The target is a bacterial response regulatory domain-containing protein: MTTALIVEDSLTDRNLLTSYLQKAGMTVKTAQSCEEALNIIQQMSLDVVFLDVVLPGQSGFEFCRDLKTNEDTRAIPIIICSTKDTEADKLWGSMLGADAYLTKPVDQQLLTQTVEQLIP

We start from this nanobody: EVQLLESGGGEVQPGGSLRLSCAASGFTFSSYIMSWYRQAPGKQREWVSIINDLGKIKYAESVKGRFTISRDNAKNTLYLQMSSLRAEDTAVYYCARWEHDPDSPDNEVSIYWGQGTLVTVKP

Backbone model:
């Protein structure tokens, strides 16, 4: 069973990603902030995290870096989902440890392909 | 005060090599993502290479296999080893520190630029 965490404060974007991931056969958990997401990560095993960068409180970019520098969490694949679509934003995400970057609006086919490449 | 000071530029023949250095001060160098950019005459500044605090590296396609980025955190210095240089590599090369302002409305990435060092590859 494959479990995904969506970290996203927009109800519309959370619902869209949830729908796409459930249609791909995944169990979905959601968080609206990095603090809430960390609590979930500490309580259960996750196969992938979808992370928006514009969040209340801690930035998703900073959270990605924190997860990837911690021995306990760095193995979890992180996919950044964001309206920020410049080359600089994508390089920034990659250099902070993100395993993939999907720009909003998220394309369902690309999302499915990305998950299949990152989750064996 | 944050400073990035590039050196090592100069004139070189095609196929030659240069090593650029960027001395950093005024911040915790080992904690920052660092990069090289370049700006050829009449062109926009373009990304060349980037290295994060854990040693993950990426290169622009045009320089892959010819340029090597590295960092020495003990000396607060960023390097760019350039080989197999071509005329199209002629540019001012900039050391750049990547930063994120958590207080910005869109969590924007910004770049602190060095002064630049000129590399000229003879035609």
């Amino acid at each position: 069973m494959t479990t995904a965490l969506i970290v996203e404060d927009s109800l519309t974007d959370r619902n869209l990603l949830t729908s796409y991931l459930q249609k791909a056969g995944m169990t979905v958990k959601t968080a609206q902030s990095c603090e809430e997401a960390l609590n979930i990560i500490q309580q259960m095993s996750l196969d992938v995290v979808f992370l928006d960068v514009v969040l209340p409180g801690q930035s998703g970019f900073e959270f990605c870096r924190d997860l990837k520098t911690n021995e306990d969490t760095r193995a979890i694949p992180i996919i950044i989902c964001s309206t920020k679509d410049t080359e600089a934003d994508k390089l920034w995400g990659s250099m902070l440890g993100a395993d993939a970057y999907l720009t909003k609006p998220v394309d369902q086919q690309l999302l499915t392909q990305t998950v299949e490449q990152l989750i064996p | 005060e944050v400073q990035l000071l590039e050196s090592g530029g100069g004139e070189v023949q095609p196929g030659g090599s240069l090593r650029l250095s960027c001395a950093a001060s005024g911040f915790t160098f080992s904690s920052y993502i660092m990069s090289w950019y370049r700006q050829a005459p009449g062109k926009q500044r373009e990304w060349v290479s980037i290295i994060n605090d854990l040693g993950k590296i990426k290169y622009a396609e045009s320089v892959k296999g010819r340029f090597t980025i590295s960092r020495d955190n003990a000396k607060n210095t960023l390097y760019l080893q350039m080989s197999s240089l071509r005329a199209e590599d002629t540019a001012v090369y900039y050391c750049a520190r990547w930063e994120h302002d958590p207080d910005s409305p869109d969590n924007e990435v910004s770049i602190y630029w060095g002064q630049g060092t000129l590399v000229t590859v003879k035609p």

The site centres on a hydrophobic helical surface formed by target Ala88, Leu91, Trp92, Met95 and Leu96. Around it lie target Phe61, charged Arg65, Lys84 and Asp89, and a loop carrying Val53, Val54 and Ser59.

Numbering is sequential along each chain, with no antibody scheme. Every mutation is in the binder, and each design is built on the best so far, the parent. All structures and binding changes here are computed predictions, not measurements.

## Design 1

We begin with Ser31Pro and Val109Ile. The backbone of Ser31, in CDR1, hydrogen-bonds to target Arg65, while Val109, in CDR3, rests on target Trp92.

This binder is predicted to be tighter and becomes the parent. Proline keeps the backbone bond, and isoleucine also reaches target Asp89. Its extra carbon may improve the fit, though either mutation could be responsible.

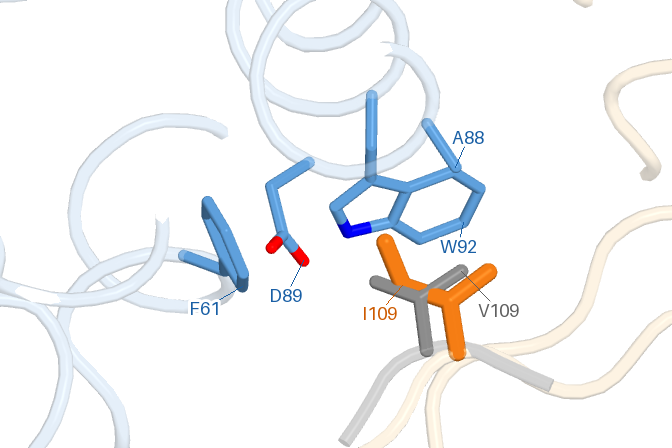
Val109Ile, with the old side chain gray, the new one orange, and target Asp89 and Trp92 blue. These views use one predicted model apiece and draw its polar contacts as dashes; some don't hold up in repeat predictions, and the text doesn't count them.

## Design 2

Next come Ile50Met and Pro102Asp. Ile50, in CDR2, lies against target Met95, and Pro102, in CDR3, against target Glu62.

Predicted affinity drops sharply, and no reliable pose emerges. Aspartate may repel the glutamate, or flexible methionine may fit less well than branched isoleucine.

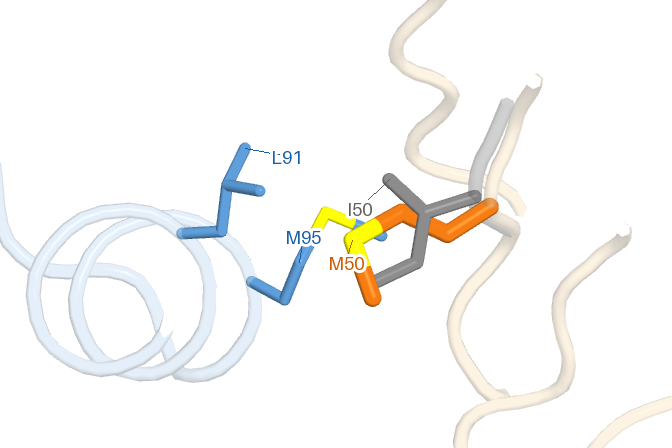
Ile50Met beside target Leu91 and Met95.

## Design 3

Now take Pro31Trp, Lys56Ala, His100Ser and Ile109Met. On the target, the proline bonds to Arg65, the CDR2 lysine meets Ser94 and Met95, the CDR3 histidine touches Phe61, Glu62 and Trp92, and the isoleucine touches Asp89 and Trp92.

The computed outcome is a large loss, with no dependable placement. Shortening two contacting side chains plausibly contributes.

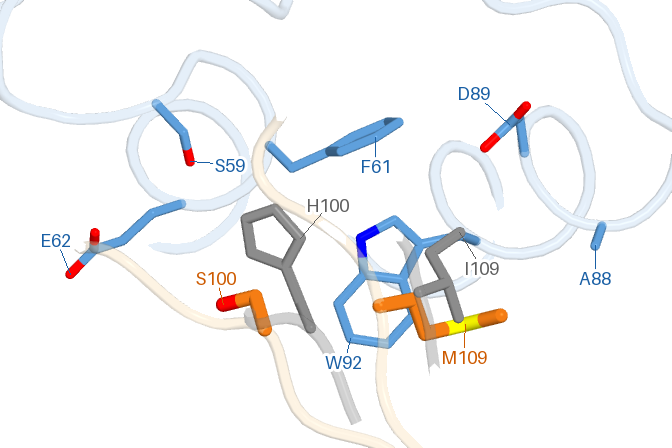
His100Ser and Ile109Met near target Phe61, Glu62, Asp89 and Trp92.

## Design 4

Ile50Met and Ile109Met replace two isoleucines, one on target Met95, the other on target Asp89 and Trp92.

This variant is modelled to bind far less tightly, and its pose is uncertain. Both positions stay hydrophobic, so shape probably matters at one or both.

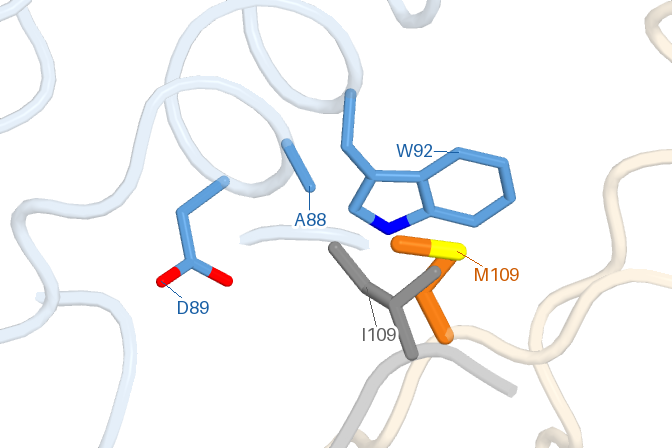
Ile109Met beside target Ala88, Asp89 and Trp92.

## Design 5

Here we have Ile33Glu and Asn107Gly. Ile33, in CDR1, covers target Trp92 and Met95. Asn107, in CDR3, touches target Val53 and hydrogen-bonds to target Ser59.

With both in place, expected affinity is much lower, and no convincing complex forms. Burying a charge is probably costly, and glycine leaves no side chain for the target loop.

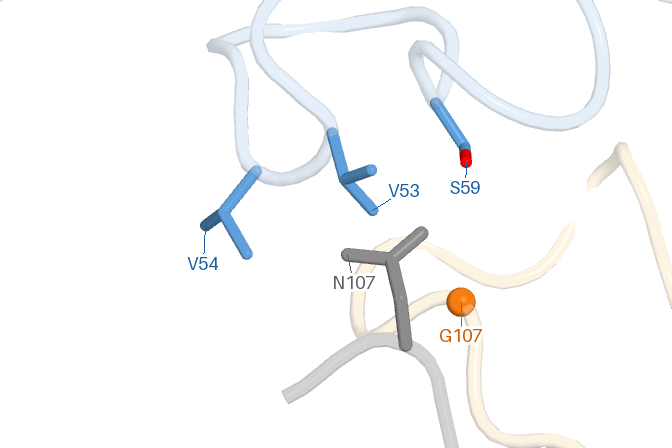
Asn107Gly, overlaid on the parent's pose, near target Val53 and Ser59.

## Design 6

Ile50Lys and Asp53Trp alter CDR2, where Ile50 contacts target Met95 and Asp53 forms a salt bridge with target Arg65.

Affinity is expected to fall steeply. Without a trustworthy pose, we can only suspect the charge on a greasy surface, the loss of the bridging acid, or both.

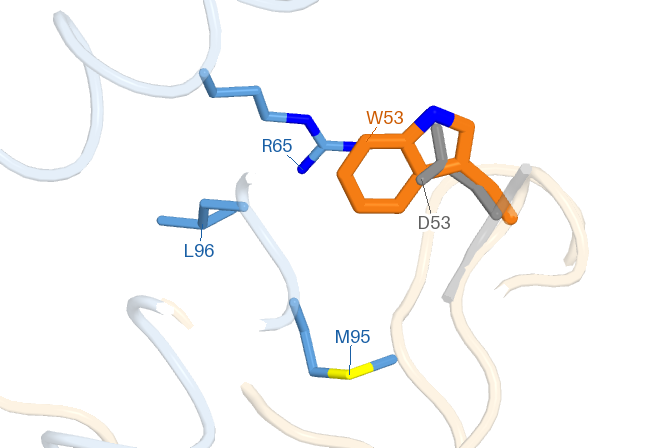
Asp53Trp, overlaid on the parent's pose, near target Arg65, Met95 and Leu96.

## Design 7

Consider Pro31Leu, His100Tyr, Asn107Pro and Ile109Phe. The proline bonds to target Arg65, the asparagine holds target Val53 and Ser59, and the histidine and isoleucine share target Trp92.

Predicted binding is on par with the parent, which stays. Tyr100 and Phe109 both keep target Trp92, but Leu31 and Pro107 only graze the target, and binder Asp106 loses its backbone bond to target Lys84. Aromatic packing may offset those losses.

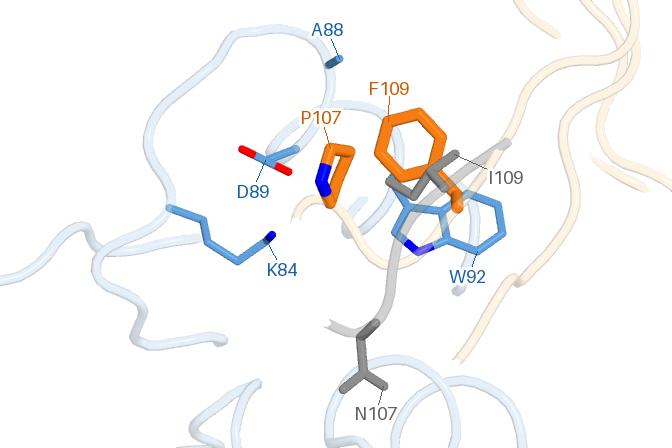
Asn107Pro and Ile109Phe near target Lys84, Ala88, Asp89 and Trp92, with the parent overlaid on the new pose.

## Design 8

Trp98Phe and His100Leu both sit in CDR3. Trp98 covers target Ala88, Leu91 and Trp92, and His100 meets target Phe61, Glu62 and Trp92.

Predicted affinity goes up, and both mutations carry forward. Phe98 keeps the same partners, while Leu100 keeps the two aromatics and leaves the glutamate. A better hydrophobic fit may outweigh the lost hydrogen bond from binder Lys58 to target Ser94.

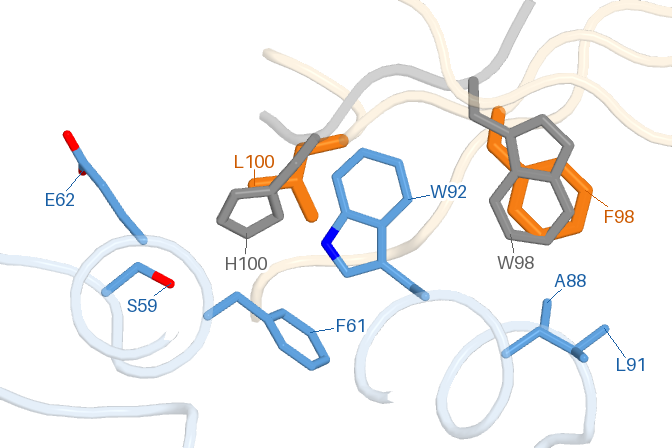
His100Leu and Trp98Phe among target Phe61, Ala88, Leu91 and Trp92.

## Design 9

This design combines Asn52Phe, Phe98Val, Leu100Tyr and Glu108Trp. Asn52, in CDR2, hydrogen-bonds to the backbone of target Met95. Phe98 and Leu100 share target Trp92, and Glu108 just brushes target Lys84.

The predicted result is a loss, and the pose shifts. Trp108 gains target Val54, Ser59, Phe61 and Lys84, but Phe52 lacks the hydrogen bond, Val98 and Tyr100 keep only target Trp92, and binder Ile33 leaves the helix. The new contacts apparently cannot repay that.

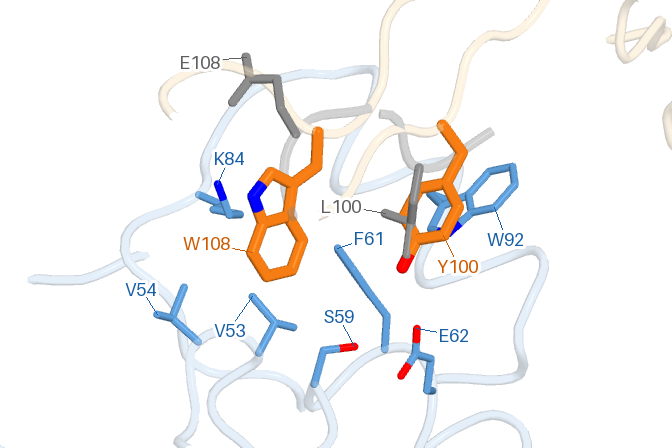
Leu100Tyr and Glu108Trp near target Val54, Phe61, Lys84 and Trp92.

## Design 10

Phe98Trp comes with Asn107Asp. Phe98 sits on the hydrophobic helix. Asn107 touches target Val53 and Phe61 and bonds to target Ser59 and Lys84.

The variant is predicted to bind less tightly. Trp98 keeps the same partners, but Asp107 loses target Phe61 and Lys84, and binder Ile50 loses target Leu91. Charge may suit this partly hydrophobic spot poorly, or the larger ring may disturb its neighbours.

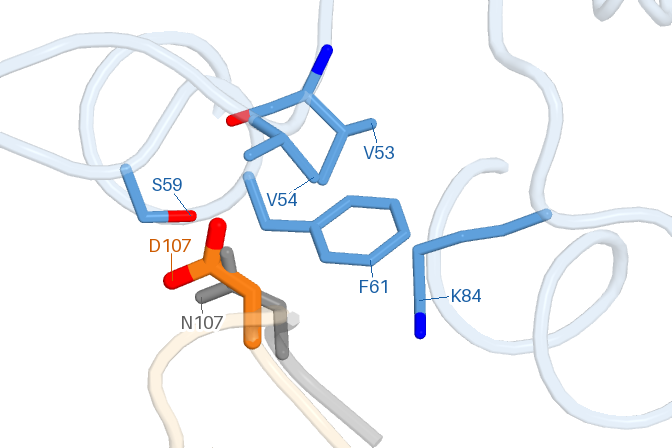
Asn107Asp beside target Val53, Ser59, Phe61 and Lys84.

## Design 11

We turn to Lys56Val and Ile109Tyr. Lys56 bonds to the backbone of target Ser94 and lies along target Met95. Ile109 contacts target Ala88, Asp89 and Trp92.

Once these are in, computed affinity is far lower. Tyr109 adds hydrogen bonds to target Asp89, yet Val56 hardly reaches the target, and binder Phe98 loses target Ala88 and Leu91. The added bonds seem unable to replace the lost packing.

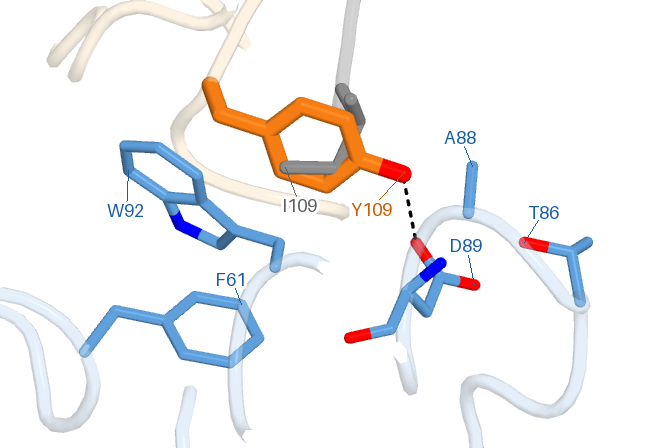
Ile109Tyr against target Ala88, Asp89 and Trp92.

## Design 12

Next are Ile51Asp and Leu100Val. Ile51, in CDR2, scarcely meets target Met95, whereas Leu100 rests on target Phe61 and Trp92.

Affinity is expected to decrease greatly, with the pose unresolved. Aspartate might destabilise the nanobody's own fold, and valine may be too short.

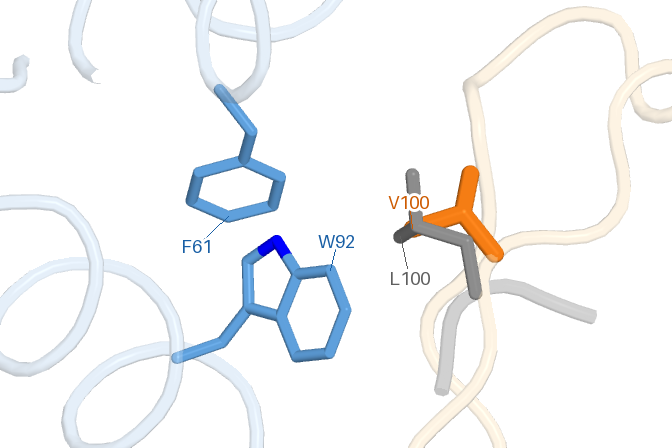
Leu100Val beside target Phe61 and Trp92.

## Design 13

Asn52Gln, Lys56Gly, Phe98Tyr and Asp106Thr arrive together. The asparagine, lysine and aspartate hydrogen-bond to target Met95, Ser94 and Lys84 respectively, and the phenylalanine lies on the hydrophobic helix.

This binder is predicted to be much looser and cannot be placed reliably. Disturbed hydrogen bonds or a buried hydroxyl could contribute, but we cannot separate them.

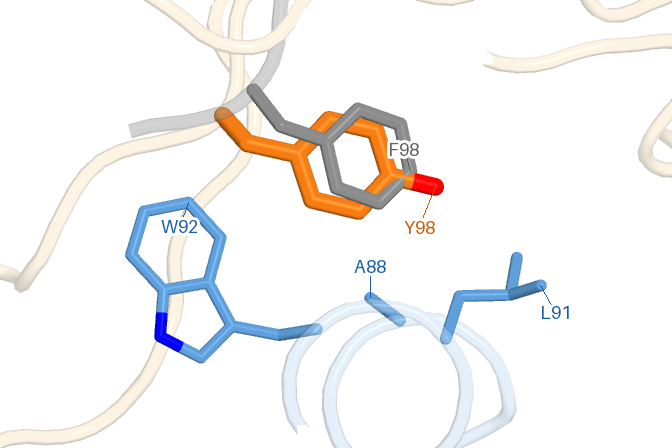
Phe98Tyr near target Ala88, Leu91 and Trp92.

## Design 14

Take Ile33Phe, Lys56His, Ile57Leu and Phe98Trp. Ile33 and Phe98 share target Trp92, Lys56 bonds to target Ser94, and Ile57 only skims target Met95.

Predicted affinity goes down. Phe33 adds target Leu96, but His56 loses the hydrogen bond and binder Ile50 again loses target Leu91. Those losses may dominate.

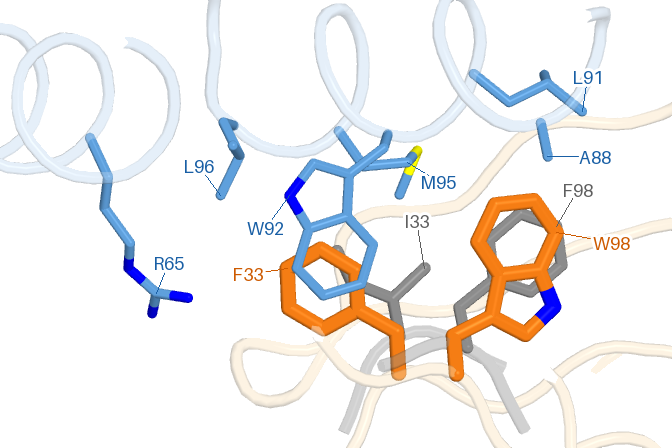
Ile33Phe and Phe98Trp against target Leu91, Trp92, Met95 and Leu96.

## Design 15

Phe98Trp and Ile109Val restore two starting residues. In the parent, both positions touch target Ala88 and Trp92.

The modelled outcome is a large loss. Val109 retains only target Trp92, and binder Ile50 loses target Leu91, as it has whenever Trp98 returns. This suggests that phenylalanine and isoleucine fit better as a pair.

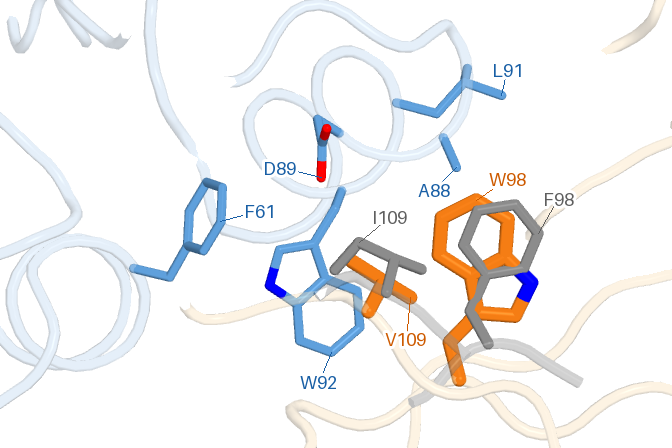
Phe98Trp and Ile109Val beside target Ala88, Asp89, Leu91 and Trp92.

## Design 16

Now come Pro31Lys, Ile33Phe, Pro102Lys and Asn107Tyr. Neither proline has a steady target contact in this parent. Ile33 covers target Trp92 and Met95, and Asn107 meets target Val53, Ser59, Phe61 and Lys84.

This variant is predicted to bind more tightly and becomes the parent. Phe33 adds target Leu96, and Tyr107 adds target Val54 while trading the hydrogen bond to target Ser59 for packing. Binder Asp53 and Leu54 engage target Arg65, although binder Lys56 loses its hydrogen bond. Neither new lysine makes steady contact, so broader aromatic coverage is a plausible, unproven explanation.

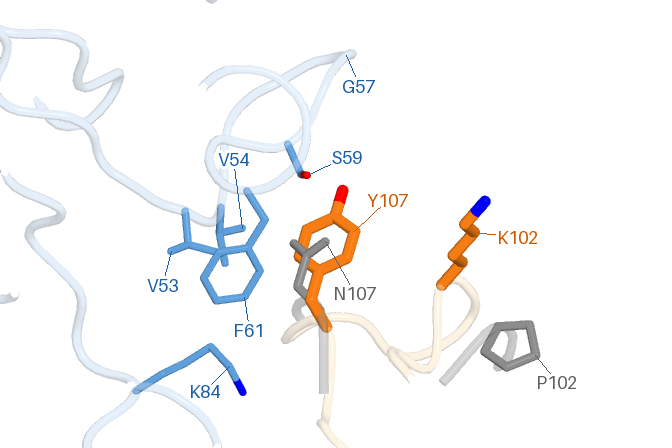
Asn107Tyr and Pro102Lys, with target Val53, Val54, Ser59, Phe61 and Lys84.

## Design 17

Asp53Asn and Lys56Leu change the aspartate paired with target Arg65 and the lysine lying on target Met95.

With these in place, predicted affinity is lower. Leu56 keeps its contact, but the salt bridge disappears and binder Leu54 also leaves the arginine. The missing negative charge is the likelier cause.

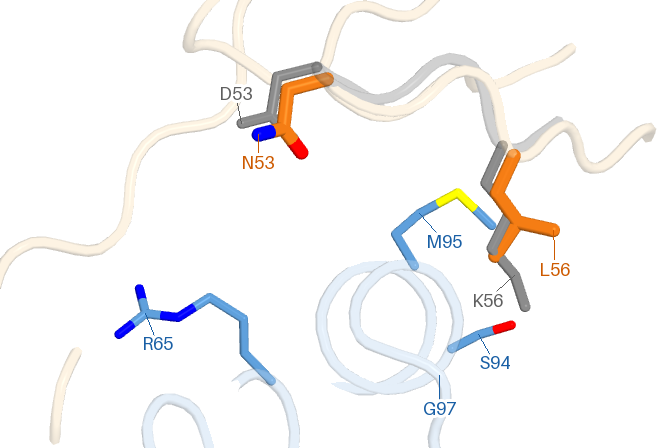
Lys56Leu and Asp53Asn near target Arg65, Ser94 and Met95.

## What this target wants

The best design overall is design 16, predicted to bind far better than the start: EVQLLESGGGEVQPGGSLRLSCAASGFTFSKYFMSWYRQAPGKQREWVSIINDLGKIKYAESVKGRFTISRDNAKNTLYLQMSSLRAEDTAVYYCARFELDKDSPDYEISIYWGQGTLVTVKP

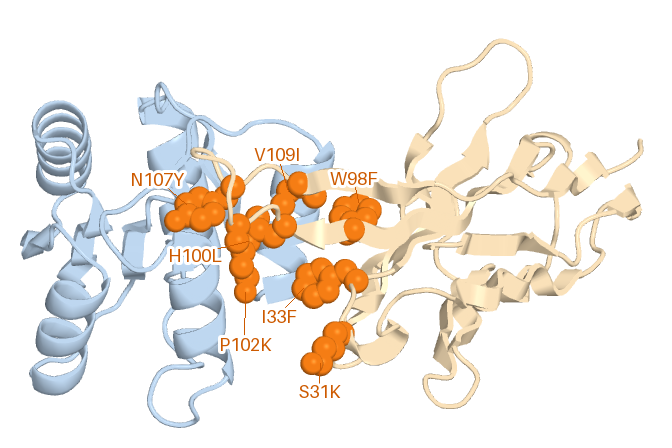
The final complex, with the target pale blue, the binder pale orange, and side chains changed from the start as orange spheres.

The predictions favor well-fitted hydrophobic side chains around target Trp92: Phe33, Phe98, Leu100 and Ile109 on the binder. Binder Trp47 and Ile50 cover target Leu91, and aromatic Tyr107 spreads over target Phe61 and the neighbouring loop.

Around that core, they favor keeping polar anchors: acidic Asp53 for target Arg65, Asn52 for the backbone of target Met95, Lys58 for target Ser94, and the CDR3 backbone for target Lys84. Binder position 31 seems tolerant.

They disfavor designs with charge at binder positions 33, 50, 51 or 107, methionine at 50 or 109, short side chains at 100, a return to Trp98, or a replacement for Lys56. Because the mutations always come in groups, each of these preferences remains an inference.